# A nanobody against the flagellar chaperone FliS

FliS is a small helical bacterial chaperone that holds flagellin ready for export. The nanobody's site centres on a FliS helix with both hydrophobic and acidic side chains, and extends to a neighbouring helix. All structures here are computer predictions, and each outcome is calculated from the modelled interface, not measured.

Target sequence: MNYSKMLDAYSNSEKKAIVEAEDSHAMVLLLFDELIKTLRVFSQNLDPEKGNSEVRSENMSRALTIIYALQSSLDFEQGGEIAENLFRLYEYARQQVISEAKSLKAEGTLVAISSLEDIREAWVEIRSII

Starting nanobody: QVQLQESGGGLVQAGGSLRLSCAASGRIFRNSNMGWYRQAPGKERELVATITPQEVELYADSVRGRFTIARDNAKNTVYLQMNSLNPEDTAVYYCNAKRYEIDTGERVSYWGQGTQVTVSS

A model of the two together, with the target as the first chain:
Amino acid sequence: MNYSKMLDAYSNSEKKAIVEAEDSHAMVLLLFDELIKTLRVFSQNLDPEKGNSEVRSENMSRALTIIYALQSSLDFEQGGEIAENLFRLYEYARQQVISEAKSLKAEGTLVAISSLEDIREAWVEIRSII
Amino acid sequence: QVQLQESGGGLVQAGGSLRLSCAASGRIFRNSNMGWYRQAPGKERELVATITPQEVELYADSVRGRFTIARDNAKNTVYLQMNSLNPEDTAVYYCNAKRYEIDTGERVSYWGQGTQVTVSS
């Protein structure tokens, strides 16, 4: 039995409690940034002449998976109105991705990206350390 | 030619209200995130409120519960209702439109010239 690894696990568990609070916010932010990136790649590949249909399909699936994770992680009790607003924005993004995968026209997905970027910028400002 | 036109600024006593308006061309307004920023003397421009085309509203903590943003898509106009004003709200208020240009795929910001809001004690 490796007692050194067991002791590291206890030390990590205590730091993990503090880091989990911070990791939770950081994890959501990483998923948020990944969603924006994925939606960009999806929208860039919507043009039938210039776009790659395999890249488009892959990023559609990835975006929908990320949206589900972000919507499922919302804490409406503590987040209140902000959580409700985020849910609506994620739902808009989901609907536009599905619709534009059929129409092959980048309009609503770009709107969703711009909205997510506005909120991302505001989130960073609110979270800045004094 | 002016692309975003603010109106409704002025002098008001503390505790008072003002309603700012920003008219935009349909080309700029359509599918744009509309917002209000403000800049007090000696300070950086800061976000006050933003409203997405889906009417999702976001407010700075300093104005939450006192200010309300709304958009009228038929008139290509965004509003900021400012209630319970205090002297710290004194600033130049700027209308902002953010959108992706479909041709380039780049995110572009459009700004108004600003309207002065002065709250006296």
């Amino acid at each position: 039995m490796n007692y050194s690894k067991m002791l590291d696990a206890y030390s990590n568990s205590e730091k993990k409690a503090i880091v989990e609070a911070e990791d939770s916010h950081a994890m959501v932010l990483l998923l948020f940034d990944e969603l924006i990136k994925t939606l960009r790649v999806f929208s860039q590949n919507l043009d039938p002449e210039k776009g790659n249909s395999e890249v488009r399909s892959e990023n559609m699936s990835r975006a929908l998976t990320i949206i589900y994770a972000l919507q499922s992680s919302l804490d409406f009790e503590q987040g209140g109105e902000i959580a409700e607003n985020l849910f609506r924005l994620y739902e808009y993004a989901r609907q536009q991705v599905i619709s534009e995968a059929k129409s092959l026209k980048a309009e609503g997905t770009l709107v969703a990206i711009s909205s997510l970027e506005d909120i991302r910028e505001a989130w960073v400002e609110i979270r800045s350390i004094i | 030619q002016v692309q975003l036109q603010e109106s409704g600024g002025g002098l008001v006593q503390a505790g008072g209200s003002l309603r700012l308006s920003c008219a935009a061309s349909g080309r700029i307004f359509r599918n744009s995130n509309m917002g209000w920023y403000r800049q007090a003397p000696g300070k950086e421009r800061e976000l006050v409120a933003t409203i997405t085309p889906q009417e999702v509203e976001l407010y700075a903590d300093s104005v939450r519960g006192r200010f309300t943003i709304a958009r009228d898509n038929a008139k290509n106009t965004v509003y900021l209702q400012m209630n319970s004003l205090n002297p710290e709200d004194t600033a130049v208020y700027y209308c902002n439109a953010k959108r992706y240009e479909i041709d380039t795929g780049e995110r572009v910001s459009y700004w108004g010239q600003g309207t002065q809001v002065t709250v006296s004690s």

Residues are numbered sequentially along each chain, not by an antibody scheme. At the start, the nanobody's CDR1 meets FliS around Val111, Ser114 and Asp118. CDR2 reaches from the target's Ser115 across to Asn85 and Tyr92, while CDR3 lies along its Leu110, Ile113 and Glu117. Each variant adds one substitution to the running best and is compared with it.

## The edges of the site

The Q54R variant ranks about the same as the starting design, which remains the running best. At the tip of CDR2, arginine packs against the target's Tyr92 as glutamine does, and its charge finds no partner. Two nanobody contacts with FliS Val111 and a hydrogen bond to Ser115 disappear with little net effect.

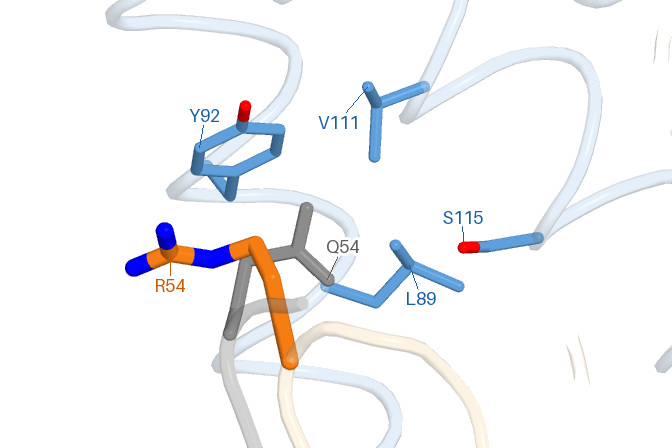
Q54R, with the old side chain in gray, the new one in orange, and the target's Leu89, Tyr92, Val111 and Ser115 in blue. Here and below, any dashes link polar atoms that lie close in one sampled model; a bond that most other predictions lack is treated as absent in the text.

I102T, in CDR3, is predicted to improve binding and becomes the running best. Isoleucine only grazes the target's Ala106 and Leu110, and threonine keeps just the faint contact with Ala106. The contacts do not explain the gain, though a small polar side chain may suit a position with so little to bury.

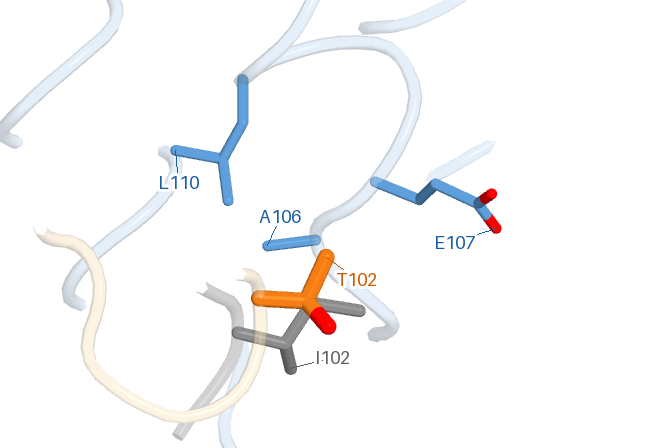
I102T beside the target's Ala106, Glu107 and Leu110.

With Q54P the design ranks better again, and the proline is carried forward. In the running best, Gln54 packs against FliS Leu89 and Tyr92 and hydrogen-bonds to Ser115, whereas proline keeps only Tyr92. Other contacts shift, including a new hydrogen bond from the backbone of the nanobody's Glu57 to the target's Asn85. Since position 54 itself touches less, the benefit may come from proline restricting the loop's shape.

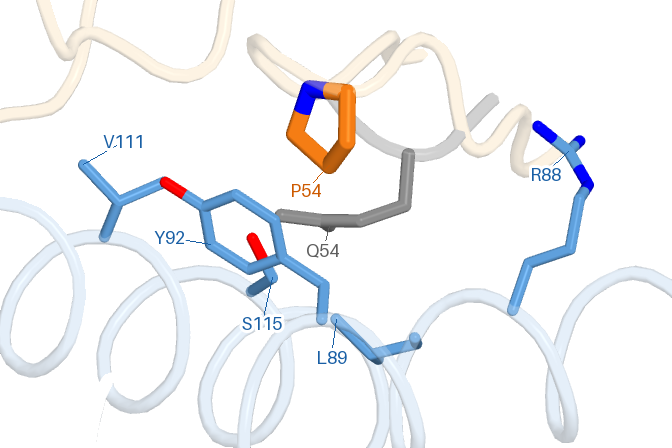
Q54P with the target's Arg88, Leu89, Tyr92, Val111 and Ser115.

The model finds the N31M variant less likely to bind, so Asn31 stays in CDR1. Asparagine rests on the target's Val111, while the longer methionine lies against Glu107 in the adjoining loop. Trading a hydrophobic neighbour for a charged one is plausibly a poor bargain for a nonpolar side chain.

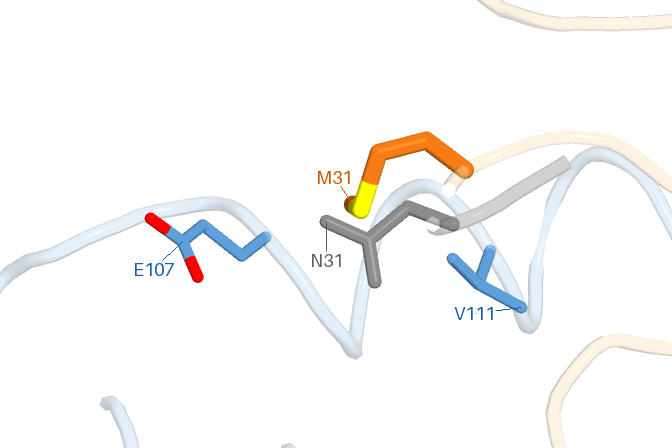
N31M near the target's Glu107 and Val111.

## The central helix

Y100W is predicted to destabilize the complex severely and is dropped. The nanobody's Tyr100, in CDR3, lies across FliS Leu110, Ile113 and Ser114 and hydrogen-bonds to Glu117. With tryptophan, the model cannot place the nanobody reliably. The larger ring lacks the hydroxyl and may not fit the same surface.

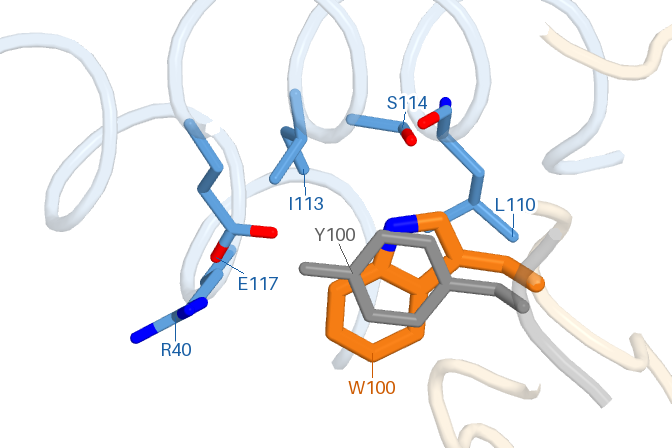
Y100W with the target's Arg40, Leu110, Ile113, Ser114 and Glu117.

T52V ranks far better and joins the running best. This CDR2 substitution replaces a hydroxyl with a methyl group at almost constant size. Threonine packs against the target's Ser115 without a hydrogen bond to FliS, and valine packs against both Ser115 and Asp118. The backbone of the nanobody's Pro53 now bonds to Ser115 in place of its Asn33, and Pro54 reaches the target's Leu89, although the backbone bond to Asn85 is lost. A likely reading is that valine avoids burying a poorly satisfied hydroxyl and lets the loop sit more snugly.

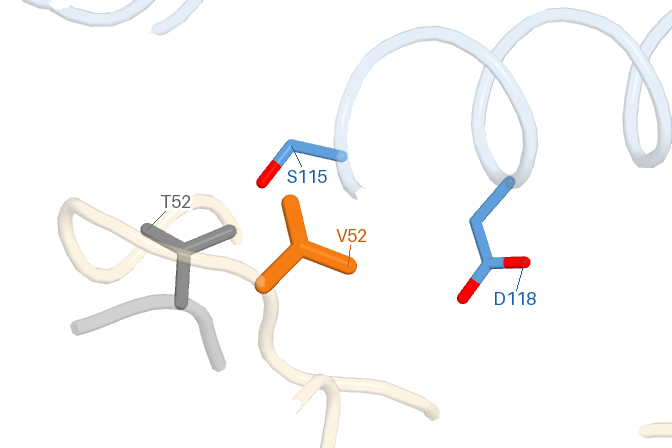
T52V against the target's Ser115 and Asp118.

## The CDR2 loop

P54E is predicted to impair binding sharply, and proline is retained. Glutamate keeps the contact with FliS Tyr92 but not Leu89. The nanobody also loses Asn33's hydrogen bond to the target's Asp118, Val52's packing on that residue and Pro53's backbone bond to Ser115. An unpaired negative charge may be costly beside this partly hydrophobic patch.

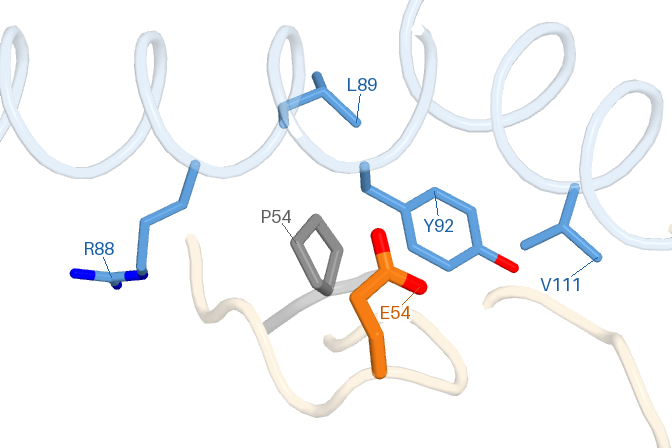
P54E with the target's Arg88, Leu89, Tyr92 and Val111.

One residue earlier, P53V ranks worse and is set aside. Valine preserves proline's packing on the target's Val111 and its backbone bond to Ser115, and even adds Tyr92. Elsewhere, the nanobody's Asn33 loses its bond to the backbone of FliS Ser114, and its Tyr59 loses a backbone pairing with the target's Met1. Proline may be helping to position the rest of the interface.

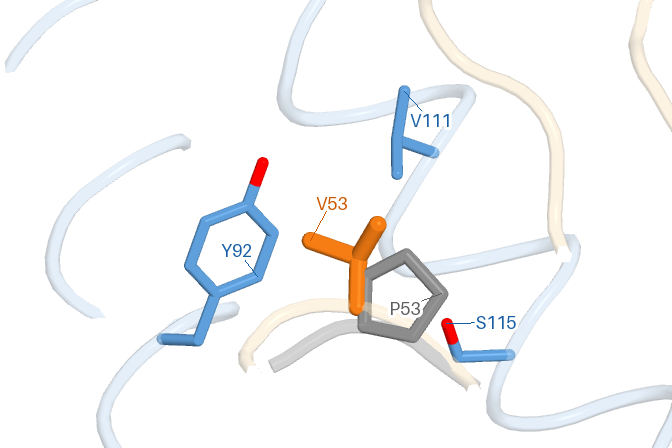
P53V with the target's Tyr92, Val111 and Ser115.

The P54L variant is much less likely to bind, by the model, and is not kept. Proline's contacts with FliS Leu89 and Tyr92 might seem to invite a larger hydrophobic residue, but leucine yields no dependable binding arrangement. Its branched bulk or its effect on the loop could be responsible.

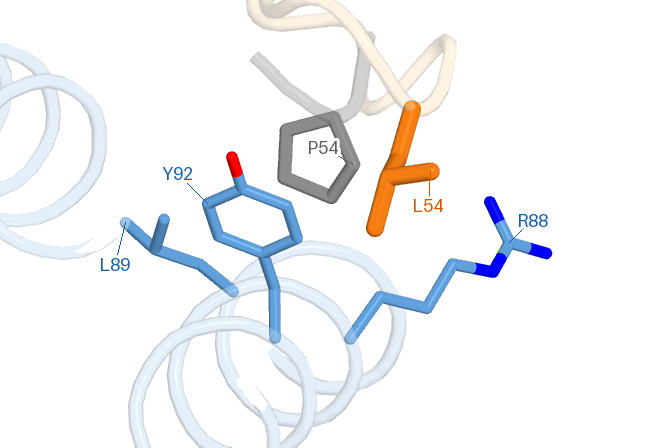
P54L beside the target's Arg88, Leu89 and Tyr92.

E57V leaves the ranking essentially unchanged, so the running best keeps its glutamate. That residue only brushes the target's Met1 and Asn85, and valine brushes Met1 alone. The nanobody's Val52 slips off FliS Asp118 at no evident cost. The side chain at position 57 appears to contribute little.

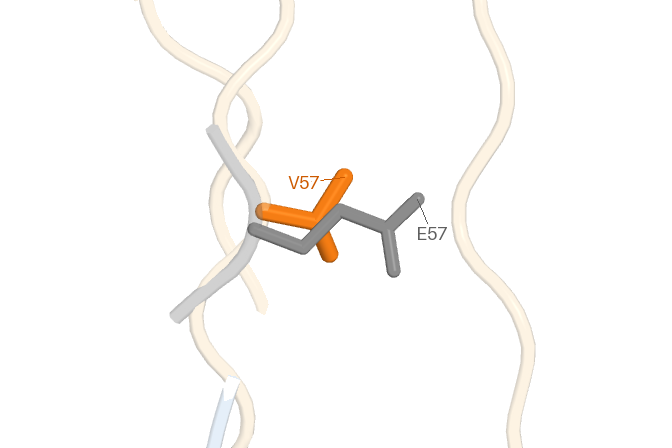
E57V, with no target residue near enough to be drawn.

## The hydrogen bonds around Ser114 and Glu117

Y100W, now combined with Val52, again ranks far worse and is discarded. In this background tyrosine packs against FliS Glu117 as well as bonding to it, and still covers Leu110, Ile113 and Ser114. Tryptophan once more leaves the complex without a trustworthy model, so the change in CDR2 does not appear to make room for it.

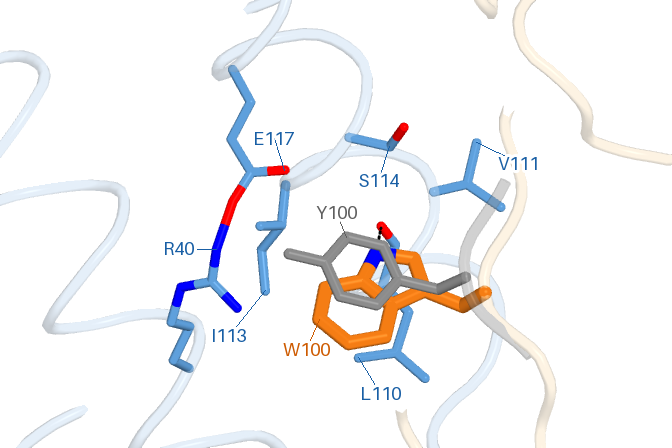
Y100W with the target's Arg40, Leu110, Val111, Ile113, Ser114 and Glu117.

A large predicted loss of binding follows N33L, and the asparagine stays. From CDR1, Asn33 hydrogen-bonds to both the backbone and side chain of the target's Ser114, and to Asp118. Leucine is similar in size but its side chain can make none of these bonds, and the prediction settles on no convincing pose. The polar amide probably matters more than the space it fills.

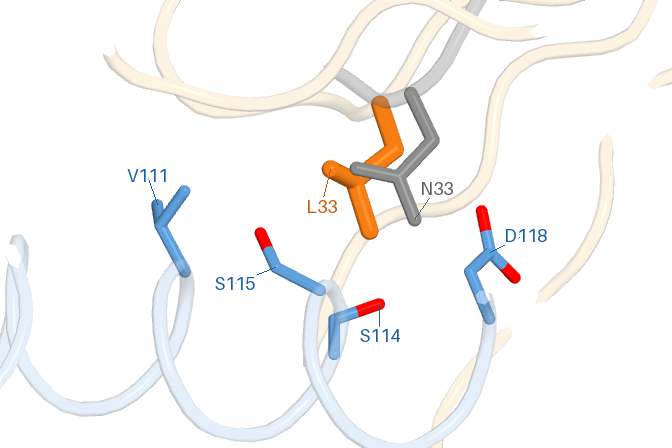
N33L with the target's Val111, Ser114, Ser115 and Asp118.

Y100N is predicted to destabilize the complex greatly, leaving tyrosine in place. Asparagine still hydrogen-bonds to FliS Glu117 and adds a bond to the backbone of Leu110, but all of the ring's packing is gone. The salt bridge from the nanobody's Lys98 to the target's Asp118 also breaks. Hydrogen bonds alone do not seem to replace the aromatic surface.

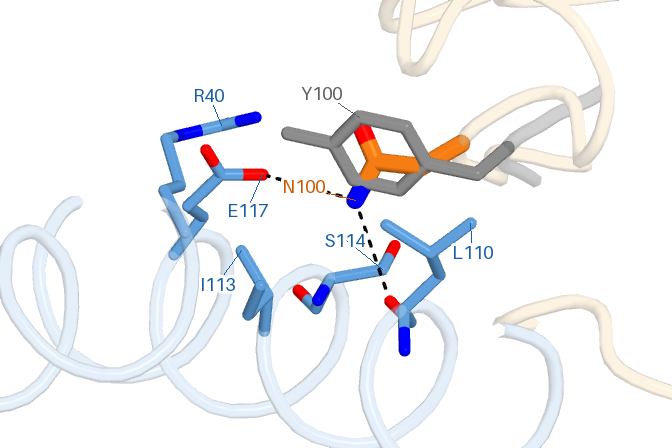
Y100N with the target's Arg40, Leu110, Ile113, Ser114 and Glu117.

## CDR2 and CDR3 on either side of the central helix

P54Q, which restores the starting residue, ranks level with the running best, and proline remains. Glutamine packs against FliS Leu89 and Tyr92 and bonds to Ser115, while the nanobody's Val56 gains the target's Leu86 and Ile119. These contacts may offset the loss of Pro53's backbone bond and Val52's packing on FliS Asp118. Proline's earlier advantage is not seen with Val52 present, so it seems to depend on context.

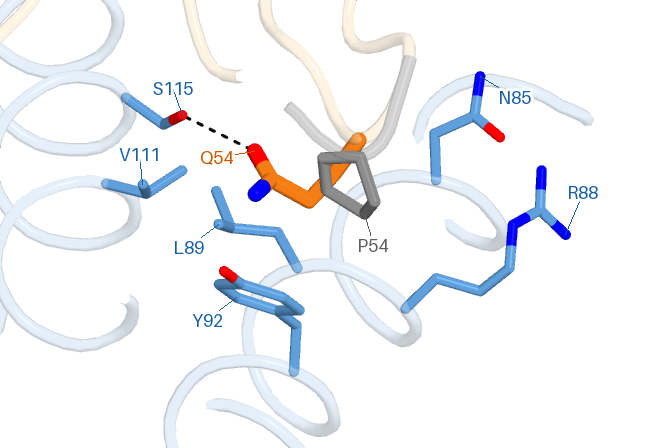
P54Q with the target's Asn85, Arg88, Leu89, Tyr92, Val111 and Ser115.

By the model, Y100D makes binding far less likely, and it is rejected. No credible bound structure emerges. Aspartate removes the ring that covers FliS Leu110 and Ile113, and would put a negative charge near Glu117, where repulsion could add to the lost packing.

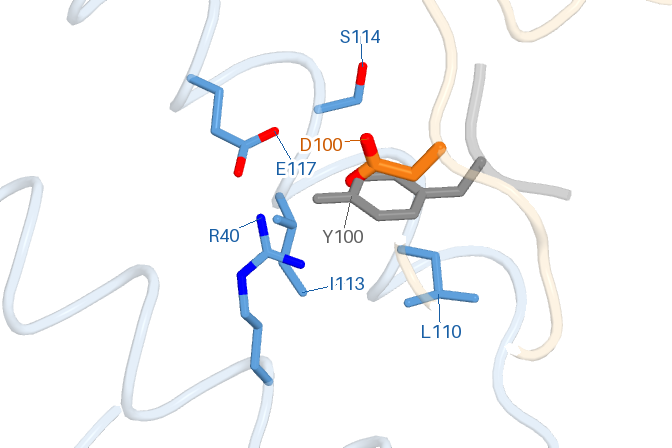
Y100D with the target's Arg40, Leu110, Ile113, Ser114 and Glu117.

P54V ranks far below the running best and is not adopted. Valine touches the target's Tyr92 but misses Leu89, and the nanobody loses Pro53's backbone bond and Val52's contact with FliS Asp118. Glutamine at position 54 shares those last two losses without penalty, so they cannot be the whole explanation. Valine may lack both proline's backbone constraint and glutamine's reach to the target's Ser115.

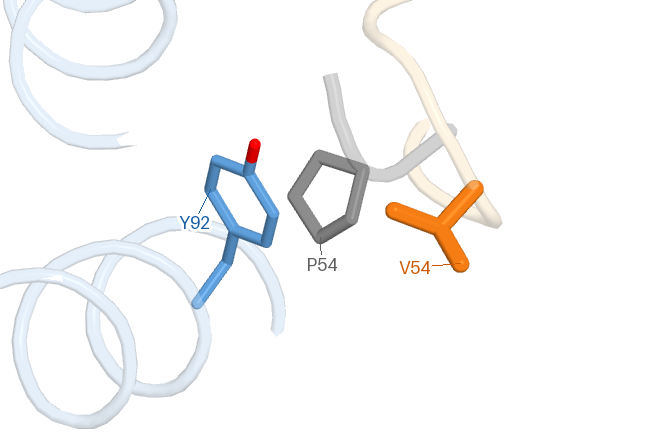
P54V near the target's Tyr92, with the old binder overlaid on the new pose.

R107L is predicted to impair binding heavily, so CDR3 keeps its arginine. Arg107 forms salt bridges with the target's Glu117 and Asp118 and hydrogen-bonds to the backbone and side chain of Ser114. Leucine makes no lasting contact with FliS, and the nanobody's Leu58, Tyr59 and Asp61 also let go of the target's N-terminus. The acidic patch appears to need a long, positively charged partner.

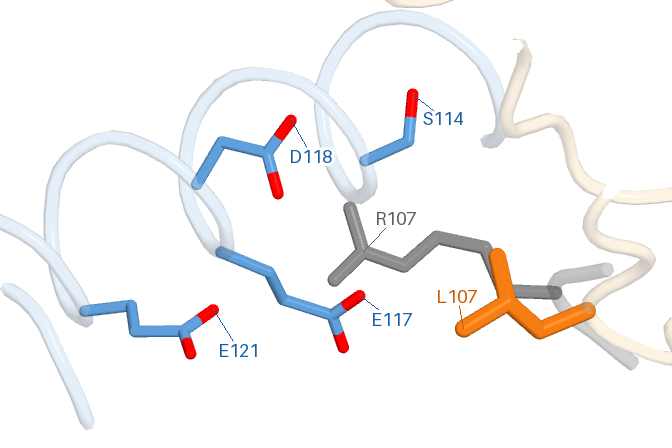
R107L with the target's Ser114, Glu117, Asp118 and Glu121.

The Y100L variant ranks far worse and is not carried forward. Leucine retains packing on FliS Leu110 and Ser114, but reaches neither Ile113 nor Glu117, and the nanobody's contacts with the target's Met1 fall away. Together with the other substitutions here, this suggests that the position needs tyrosine's combination of a flat ring and a terminal hydroxyl.

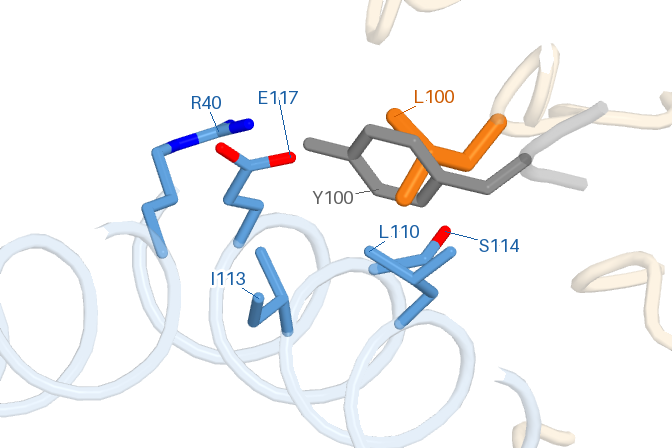
Y100L with the target's Arg40, Leu110, Ile113, Ser114 and Glu117.

## The whole interface

The best design overall carries I102T, Q54P and T52V. It ranks far better than the starting nanobody, and its interface is predicted with confidence.

Final nanobody: QVQLQESGGGLVQAGGSLRLSCAASGRIFRNSNMGWYRQAPGKERELVATIVPPEVELYADSVRGRFTIARDNAKNTVYLQMNSLNPEDTAVYYCNAKRYETDTGERVSYWGQGTQVTVSS

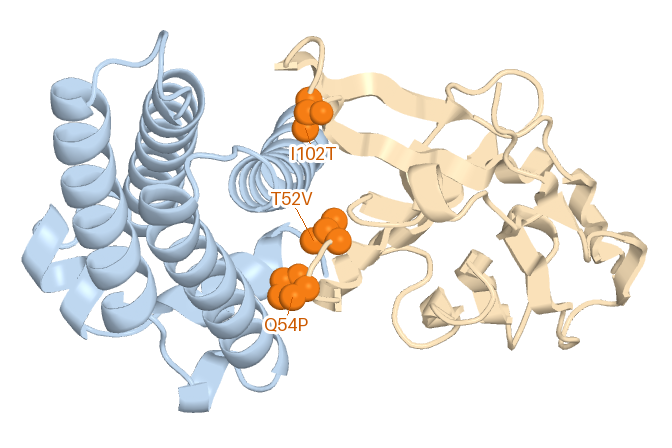
The final complex, with FliS in pale blue, the nanobody in pale orange and the side chains that differ from the start as orange spheres.

## What FliS wants from a binder

The predictions favor a binder anchored on the FliS helix from Leu110 to Asp118. Three nanobody residues carry much of that interface: Tyr100 covers the target's Leu110 and Ile113 and bonds to Glu117, Asn33 bonds to Ser114 and Asp118, and Arg107 pairs with both acidic residues. The nanobody's Lys98 adds another salt bridge to Asp118, though it is not tested by substitution.

In CDR2, the predictions favor valine over threonine at position 52, proline at 53, and proline or glutamine at 54, facing FliS Leu89 and Tyr92. At the nanobody's margins, they prefer asparagine to methionine at 31 and threonine to isoleucine at 102, while 57 accepts glutamate or valine.

The substitutions to avoid, by the model, are leucine in place of Asn33 or Arg107, any of the tested replacements for Tyr100, and glutamate, leucine or valine at 54. Added hydrophobicity is predicted to help at position 52, where it preserves shape and removes no hydrogen bond from that side chain to FliS, but not where it displaces a polar anchor.